# Design review: a helical minibinder against PilT

The target is the pilus retraction motor protein PilT from Pseudomonadota, or possibly one domain of it.

Target sequence: MRILLDSHLLVWISEESPRLPKIVERLLEDGEHRFFFSAASLWELAIKSALGKSDYHVDVMQLYSELLDNEYEELPLSSRHAFALAGLPPIHKDPFDRMLIAQSISEGMLLLTSDETIARYNGTIKLAR

Starting binder: GEESEAEREREAEERIVEMLFEWFEEDQREEMEEEVEEEEDEEEAEEMRENFEEMMEEAREKFEEFAEELLERAQ

Predicted structure:
């Protein structure tokens, strides 16, 4: 499967955090999946880290380099994704999270998330606990 | 051909990222104005607005630094 990881999962993976759900660890070890990270997540982390937001304290360029070195694939932003974003119901208001949802729908990827609000959208979304 | 398509894709990404940042900034501004509205001390309210503008300018600077860093890595 092609799996898109949300921003918190990326941080927890890079930190080897005990907060990373065991189901995610098992999926990563499976070897049957391709894991993607969105450019939107990198921009979100850069901005929110600069603002001192909790849970976003990360060196984004180091994270980016580590993801590429460990064969995670980058999903760039495209006009098709922006178009899909406009069609989303107003369940979640964070623009970066909405972009992840739009991208997963547009690309036919499974969005793996720790956020219950994101999981309320219709689509290929899996809540990881 | 190839240069034209790659250039269009990068330009599209840049526009989308700018849109996401502006949307985020507007949401943050709305939250700040709600807090300011509840503040009775006018001097404190004005300080809150000034701090917000400084904070968002720093965020935009980091946003632009990150964009430059990504361009360097693409080369």
């Amino acid at each position: 499967m092609r799996i898109l990881l949300d921003s918190h999962l990326l941080v927890w993976i890079s930190e080897e955090s005990p907060r990373l759900p065991k189901i995610v660890e098992r999926l990563l070890e499976d070897g049957e999946h391709r894991f993607f990270f969105s450019a939107a997540s990198l921009w979100e982390l850069a901005i929110k880290s600069a603002l001192g937001k909790s849970d976003y304290h990360v060196d984004v360029m180091q994270l980016y380099s580590e993801l590429l070195d460990n064969e995670y694939e980058e999903l760039p932003l495209s006009s098709r994704h922006a178009f899909a974003l406009a069609g989303l119901p107003p369940i979640h208001k964070d623009p970066f999270d909405r972009m992840l949802i739009a991208q997963s729908i547009s690309e036919g990827m499974l969005l793996l998330t720790s956020d219950e609000t994101i999981a309320r959208y219709n689509g290929t979304i899996k809540l990881a606990r | 051909g190839e240069e034209s398509e790659a250039e269009r894709e990068r330009e599209a990404e840049e526009r989308i990222v700018e849109m996401l940042f502006e949307w985020f900034e507007e949401d943050q501004r709305e939250e700040m104005e709600e807090e300011v509205e509840e503040e009775e001390d006018e001097e404190e309210a004005e300080e809150m607005r000034e701090n917000f503008e400084e904070m968002m300018e720093e965020a935009r600077e980091k946003f632009e630094e990150f964009a430059e860093e990504l361009l360097e890595r693409a080369q």

All structures and effects on binding described here are computed predictions, presumably reasonable estimates, and none has been measured.

## Asp27Trp

Asp27, on the binder's first helix, only grazes target Lys93 and Pro95. Replacing it with tryptophan gives a large predicted gain over the starting design, and the variant becomes the incumbent.

Trp27 lies against target Lys93, Asp94 and Pro95, where a loop leads into a helix. Its broad ring probably covers proline and side-chain carbons that a short carboxylate leaves exposed. Elsewhere, binder Met56 picks up target Leu51, while binder Trp23 leaves target Arg98.

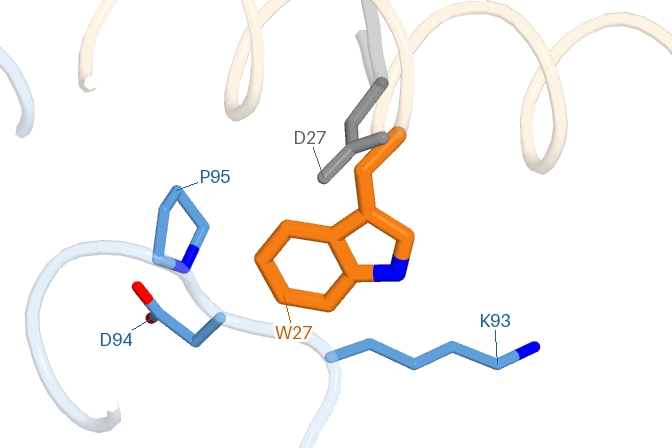
Asp27Trp beside target Lys93, Asp94 and Pro95, with the old side chain in gray, the new one in orange and target residues in blue. Each close-up shows one of several predicted models, with close polar atoms joined by dashes; the description keeps to bonds found in a majority of the models.

## Leu70Val

Leu70, on the binder's second helix, rests against target Trp43, Met61 and Tyr64. With valine here, predicted affinity is lower than the incumbent's.

Val70 just brushes Trp43, and binder Met56 loses target Leu51. Valine is hydrophobic too, but seems too short to bridge these target residues.

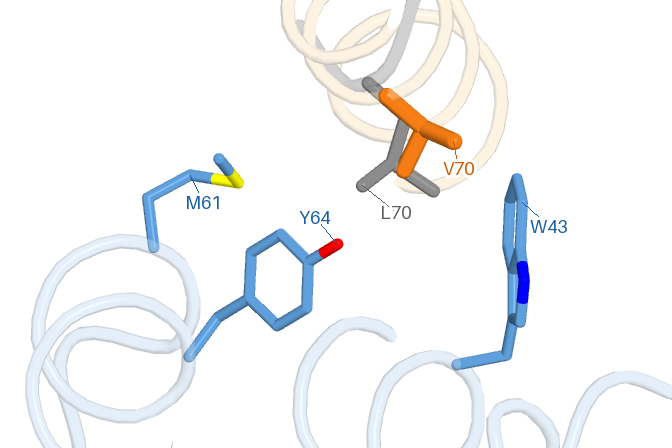
Leu70Val with target Trp43, Met61 and Tyr64.

## Glu13Asp

Glu13, on the binder's first helix, hydrogen-bonds to target Trp43, lies against Leu77 and sits near the like charge of Glu74. Shortening it to aspartate brings a predicted loss.

Asp13 makes only glancing contact with target Pro76, Leu77 and Ser78, and the binder's Met56 contact goes too. The charge is unchanged, so the likely problem is that the carboxylate no longer reaches Trp43.

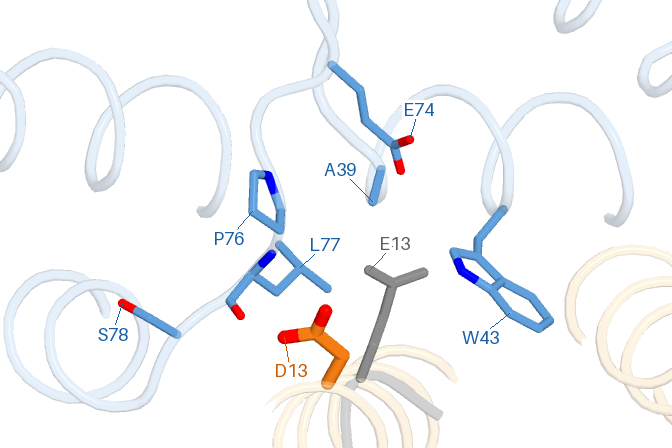
Glu13Asp with target Ala39, Trp43, Glu74, Pro76, Leu77 and Ser78.

## Glu13Met

The same binder glutamate, bonded to target Trp43 and close to Glu74 and Leu77, now becomes methionine. This variant is predicted to bind more weakly than the incumbent.

Met13 keeps the Leu77 contact and removes the like-charge pairing, but makes no hydrogen bond to Trp43. Binder Met56 and Lys62 also lose target Leu51 and Ala46, respectively. Together with the aspartate result, this suggests that the position needs both length and a good hydrogen-bond acceptor.

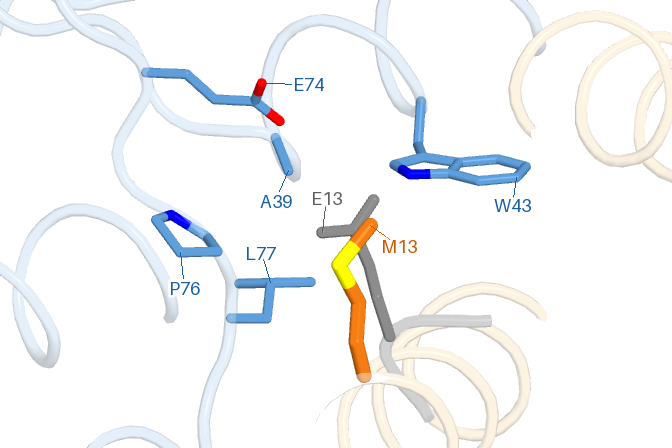
Glu13Met with target Ala39, Trp43, Glu74, Pro76 and Leu77.

## Phe24Asn/Lys62Ile

On the binder's first helix, Phe24 sits among target Lys48, Leu51, Pro95 and Phe96; on the second, Lys62 lies across target Ala46 and Ala50. Changing them to asparagine and isoleucine produces a large predicted loss.

Asn24 retains only Phe96 and Ile62 only Ala50, although binder Trp23 regains target Arg98. A small polar amide is a poor substitute for a ring in a mostly nonpolar site, but this variant cannot separate the two edits.

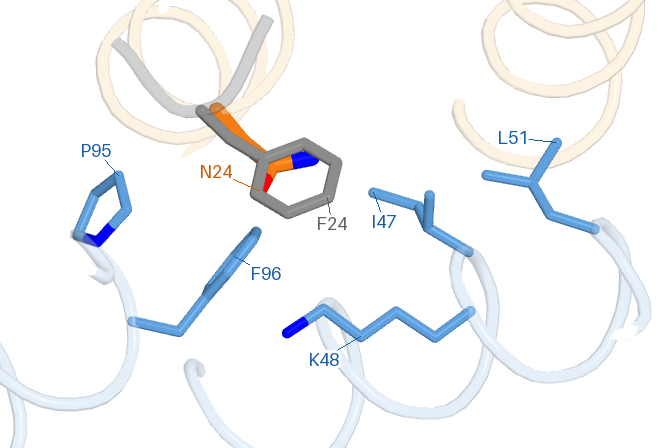
Phe24Asn with target Ile47, Lys48, Leu51, Pro95 and Phe96.

## Lys62Arg

Binder Lys62, which covers target Ala46 and Ala50, changes to arginine. Predicted affinity is higher, and Arg62 is carried forward in the new incumbent.

Arginine touches the same alanines, so the contacts do not explain the gain. Its longer side chain and flat guanidinium group may cover this stretch of target helix better.

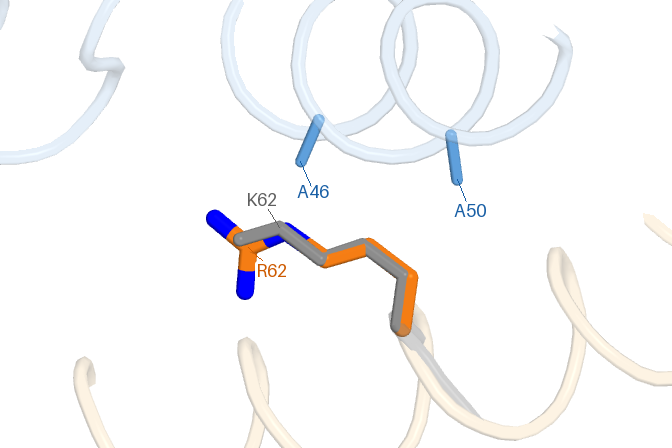
Lys62Arg with target Ala46 and Ala50.

## Ala59Gly

Ala59, on the binder's second helix, presses its methyl group against target Leu51. Glycine leaves predicted affinity about the same, and the incumbent stays.

Gly59 only skims target Ala50 and Leu51. Binder Gln28 gains a hydrogen bond to target Lys53, and binder Arg62 gains one to the Ala50 backbone. Binder Glu13 settles against target Trp43 and away from Glu74, while binder Arg10 loses its hydrogen bond to target Tyr64 and its salt bridge with Glu74. These shifts may roughly cancel.

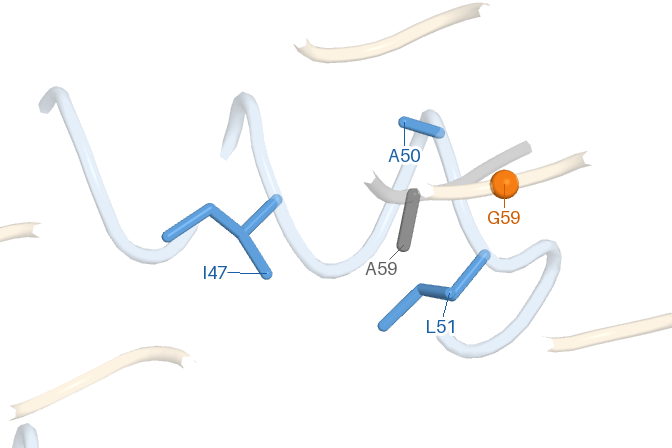
Ala59Gly with target Ile47, Ala50 and Leu51.

## Glu13Asp with Arg62 in place

Binder Glu13 still bonds to target Trp43 and touches Leu77 when aspartate is tried in this background. The result is a predicted loss.

Asp13 hardly reaches target Pro76 and Leu77, and the Trp43 bond disappears. Binder Arg10 also loses target Tyr64 and Glu74, and binder Met56 loses Leu51. Insufficient reach remains the simplest reading.

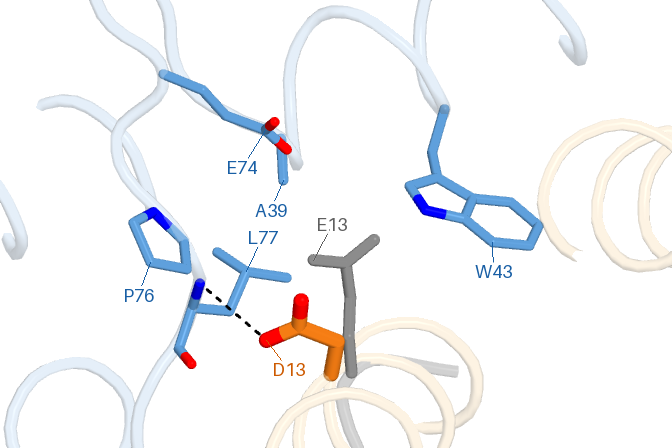
Glu13Asp with target Ala39, Trp43, Glu74, Pro76 and Leu77.

## Phe24Asn/Gln28Leu

Binder Phe24, nestled against target Lys48, Leu51, Pro95 and Phe96, becomes asparagine. One turn along, Gln28, which faintly touches target Lys53, becomes leucine. The variant is predicted to bind far more weakly.

Asn24 again holds only Phe96, and Leu28 just grazes Leu51. Binder Ile16 gains target Ala82, but binder Arg10 and Glu13 lose their polar bonds to the target. Both variants containing Asn24 show large predicted losses, which points to the missing ring, although that edit is never tested alone.

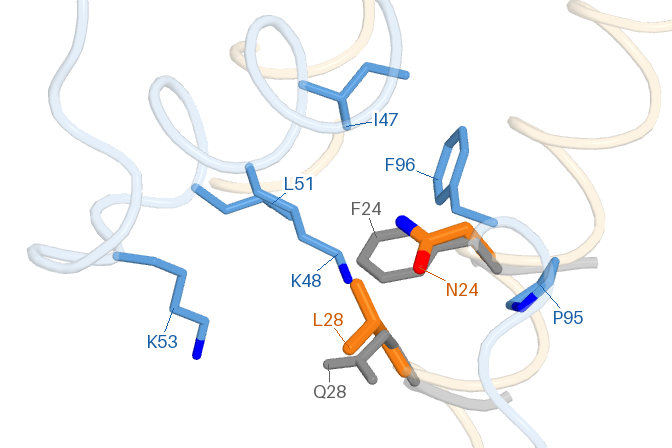
Phe24Asn/Gln28Leu with target Ile47, Lys48, Leu51, Lys53, Pro95 and Phe96.

## Trp23Met

Trp23, on the binder's first helix, leans on target Leu85 and Pro95. Methionine makes no appreciable difference to predicted affinity and is not adopted.

Met23 keeps both partners, though binder Arg10 loses its hydrogen bond to target Tyr64. A long nonpolar side chain appears sufficient here, with or without a ring.

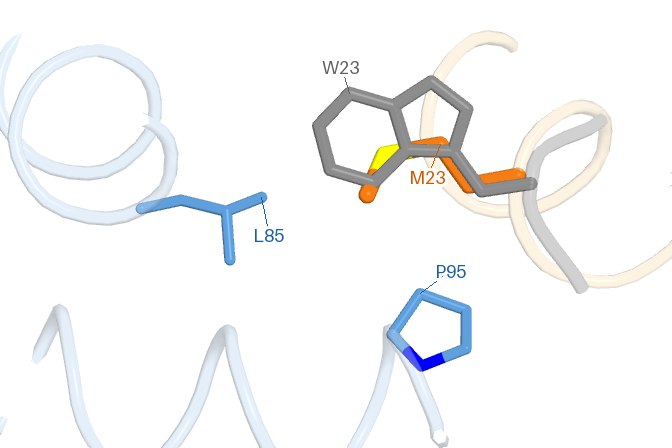
Trp23Met with target Leu85 and Pro95.

## Glu58Asn/Ala74Leu

Both edits fall on the binder's second helix, where Glu58 lightly touches target Ala50 and Ala74 has no steady target contact. With asparagine and leucine in their places, the design is predicted to bind more tightly and becomes the incumbent.

Asn58 still only brushes Ala50, and Leu74 has no steady partner. The added contact is elsewhere, between binder Glu14 and target Trp43. The effect may be indirect, but the contacts give no clear cause, and neither edit can take the credit alone.

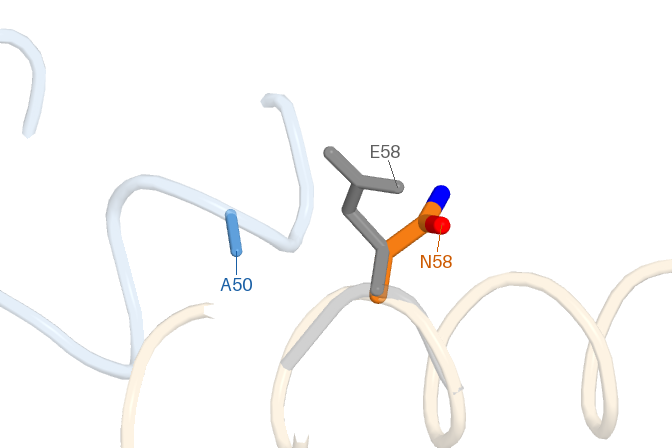
Glu58Asn with target Ala50.

## Ile16Phe

Ile16, on the binder's first helix, sits against the target loop residues Leu77 and Ser78. Phenylalanine gives a predicted loss.

Phe16 keeps both and extends to target Ser79 and Ala82, while binder Glu13 gains target Ala39. The contacts therefore do not account for the outcome. The rigid ring may fit less comfortably than isoleucine, and touching more of the target need not mean fitting it better.

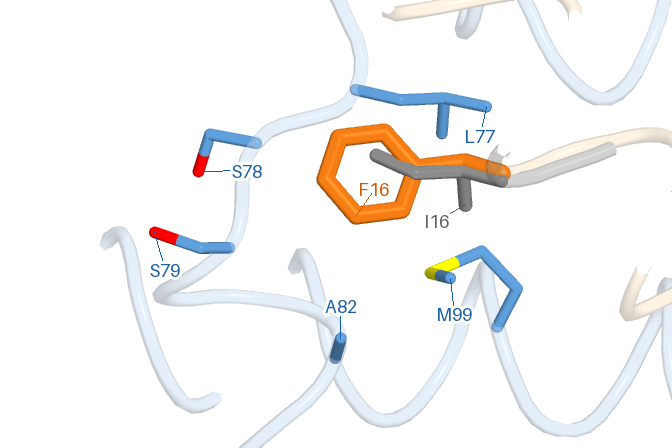
Ile16Phe with target Leu77, Ser78, Ser79, Ala82 and Met99.

## Met55Arg

Met55, on the binder's second helix, lies against target Leu51. Predicted affinity is essentially unchanged with arginine, so methionine stays.

Arg55 makes only slight contact with Leu51. Binder Phe24, Met56 and Ala59 also cover that leucine, which may make this contact dispensable.

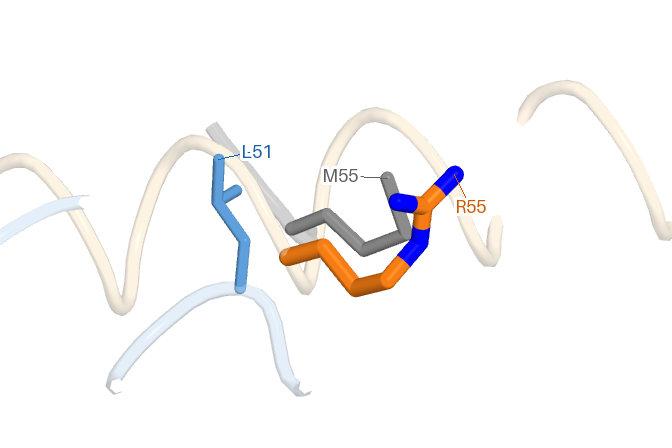
Met55Arg with target Leu51.

## Phe66Leu

Phe66, on the binder's second helix, sits among target Leu42, Trp43, Ala46, Val60 and Met61. Predicted affinity is much lower with leucine.

Leu66 is left with a marginal contact to Ala46. Binder Phe24 gains target Ile47, while binder Glu14 loses Trp43. Hydrophobicity alone seems insufficient: the ring's length and flat shape are probably what fill this site between target helices.

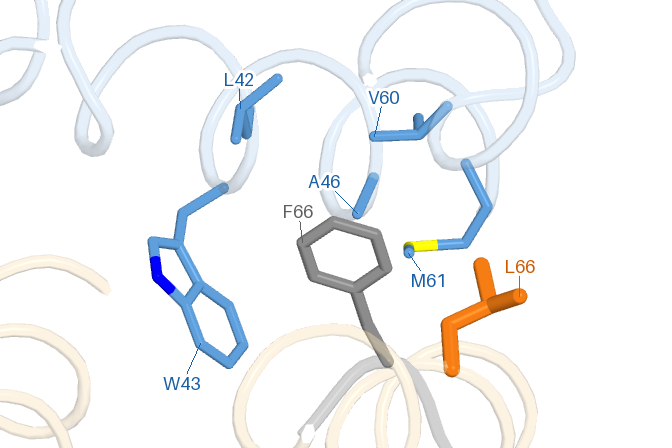
Phe66Leu with target Leu42, Trp43, Ala46, Val60 and Met61.

## Glu13Asp with Asn58 and Leu74 in place

Aspartate replaces binder Glu13 in the updated incumbent, where the glutamate still bonds to target Trp43 and lies by Leu77 and Glu74. The variant is predicted to bind more weakly.

This time Asp13 stays against Leu77 and hydrogen-bonds to its backbone, and binder Glu9 gains target Pro76. The like charge of target Glu74 remains close, and the new contacts apparently do not make up for losing the Trp43 bond.

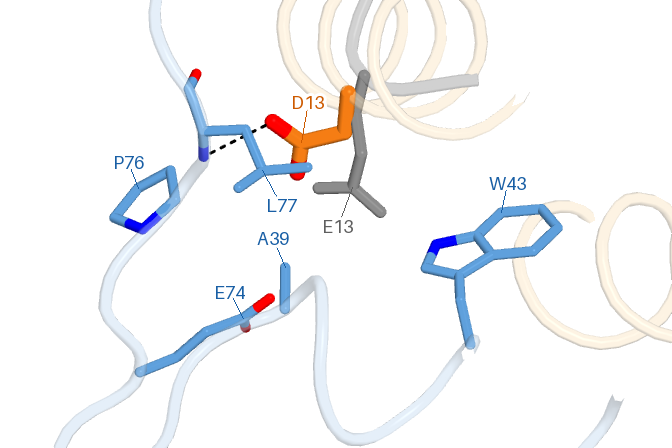
Glu13Asp with target Ala39, Trp43, Glu74, Pro76 and Leu77.

## Glu13Asp/Arg62Gly

Binder Glu13, the hydrogen-bond partner of target Trp43, becomes aspartate, while binder Arg62, which spans target Ala46 and Ala50, becomes glycine. The predicted loss is large.

Asp13 again trades Trp43 for the Leu77 backbone, and Gly62 scarcely touches either alanine. Because Glu13Asp alone gives a smaller predicted loss against the same incumbent, Arg62Gly probably adds to the cost. Glycine uncovers the alanines and may also loosen the binder's helix.

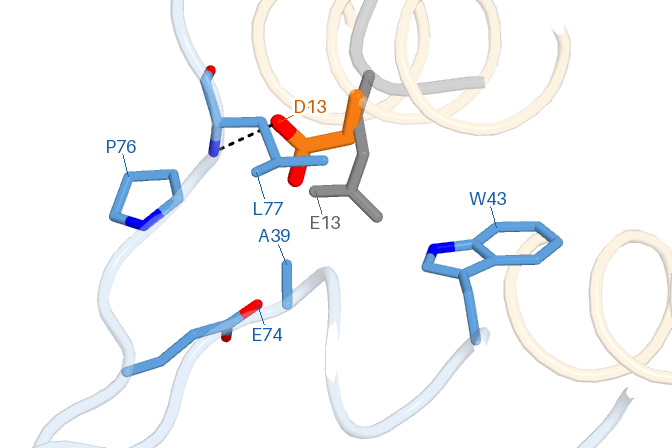
Glu13Asp with target Ala39, Trp43, Glu74, Pro76 and Leu77.

## Glu7Gln

Glu7, early in the binder's first helix, has no steady target contact. Glutamine leaves predicted affinity about where it was, and the incumbent is retained.

Gln7 finds no lasting partner either, so removing a charge this far from the target seems to matter little.

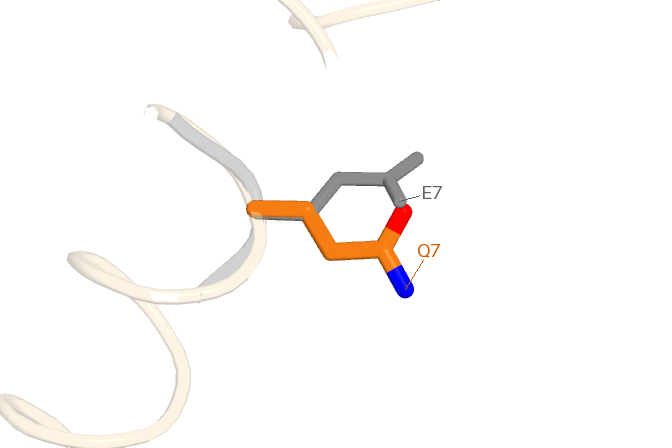
Glu7Gln, with no target residue close enough to be drawn.

## The final design

The best design overall carries Asp27Trp/Glu58Asn/Lys62Arg/Ala74Leu. It is predicted to bind much more tightly than the starting design, and its interface is modelled with confidence.

Final binder: GEESEAEREREAEERIVEMLFEWFEEWQREEMEEEVEEEEDEEEAEEMRENFEEMMENARERFEEFAEELLERLQ

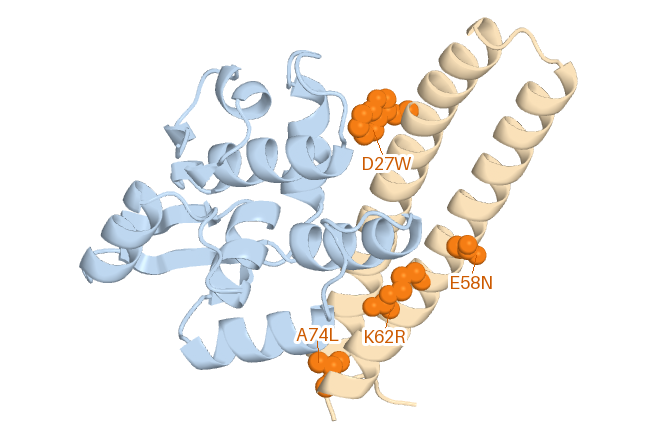
The final complex, with the target in pale blue, the binder in pale orange and the side chains that differ from the start as orange spheres.

## What this target wants from a binder

The predictions favor large nonpolar side chains matched in shape to their sites. On the binder's second helix, that means phenylalanine at 66, between target Trp43 and Met61, and leucine's reach at 70. On the first, it means tryptophan at 27 over the target's Lys93 to Pro95 stretch, and probably phenylalanine at 24 between target Leu51 and Phe96. Binder Val17, Leu20, Phe21 and Phe63 also make nonpolar contacts, but are untested.

Among polar residues, the predictions favor glutamate at binder position 13, where it can hydrogen-bond to target Trp43 despite the nearby Glu74, and arginine at 62, across target Ala46 and Ala50. Asn58 and Leu74 in the binder are supported only as a pair. Binder positions 7, 23, 55 and 59 tolerate the substitutions tried, with no predicted gain.

The predictions argue against smaller side chains at binder positions 66 and 70, aspartate or methionine at 13, and phenylalanine at 16. On the less direct evidence of paired edits, they also disfavor asparagine at 24 and glycine at 62.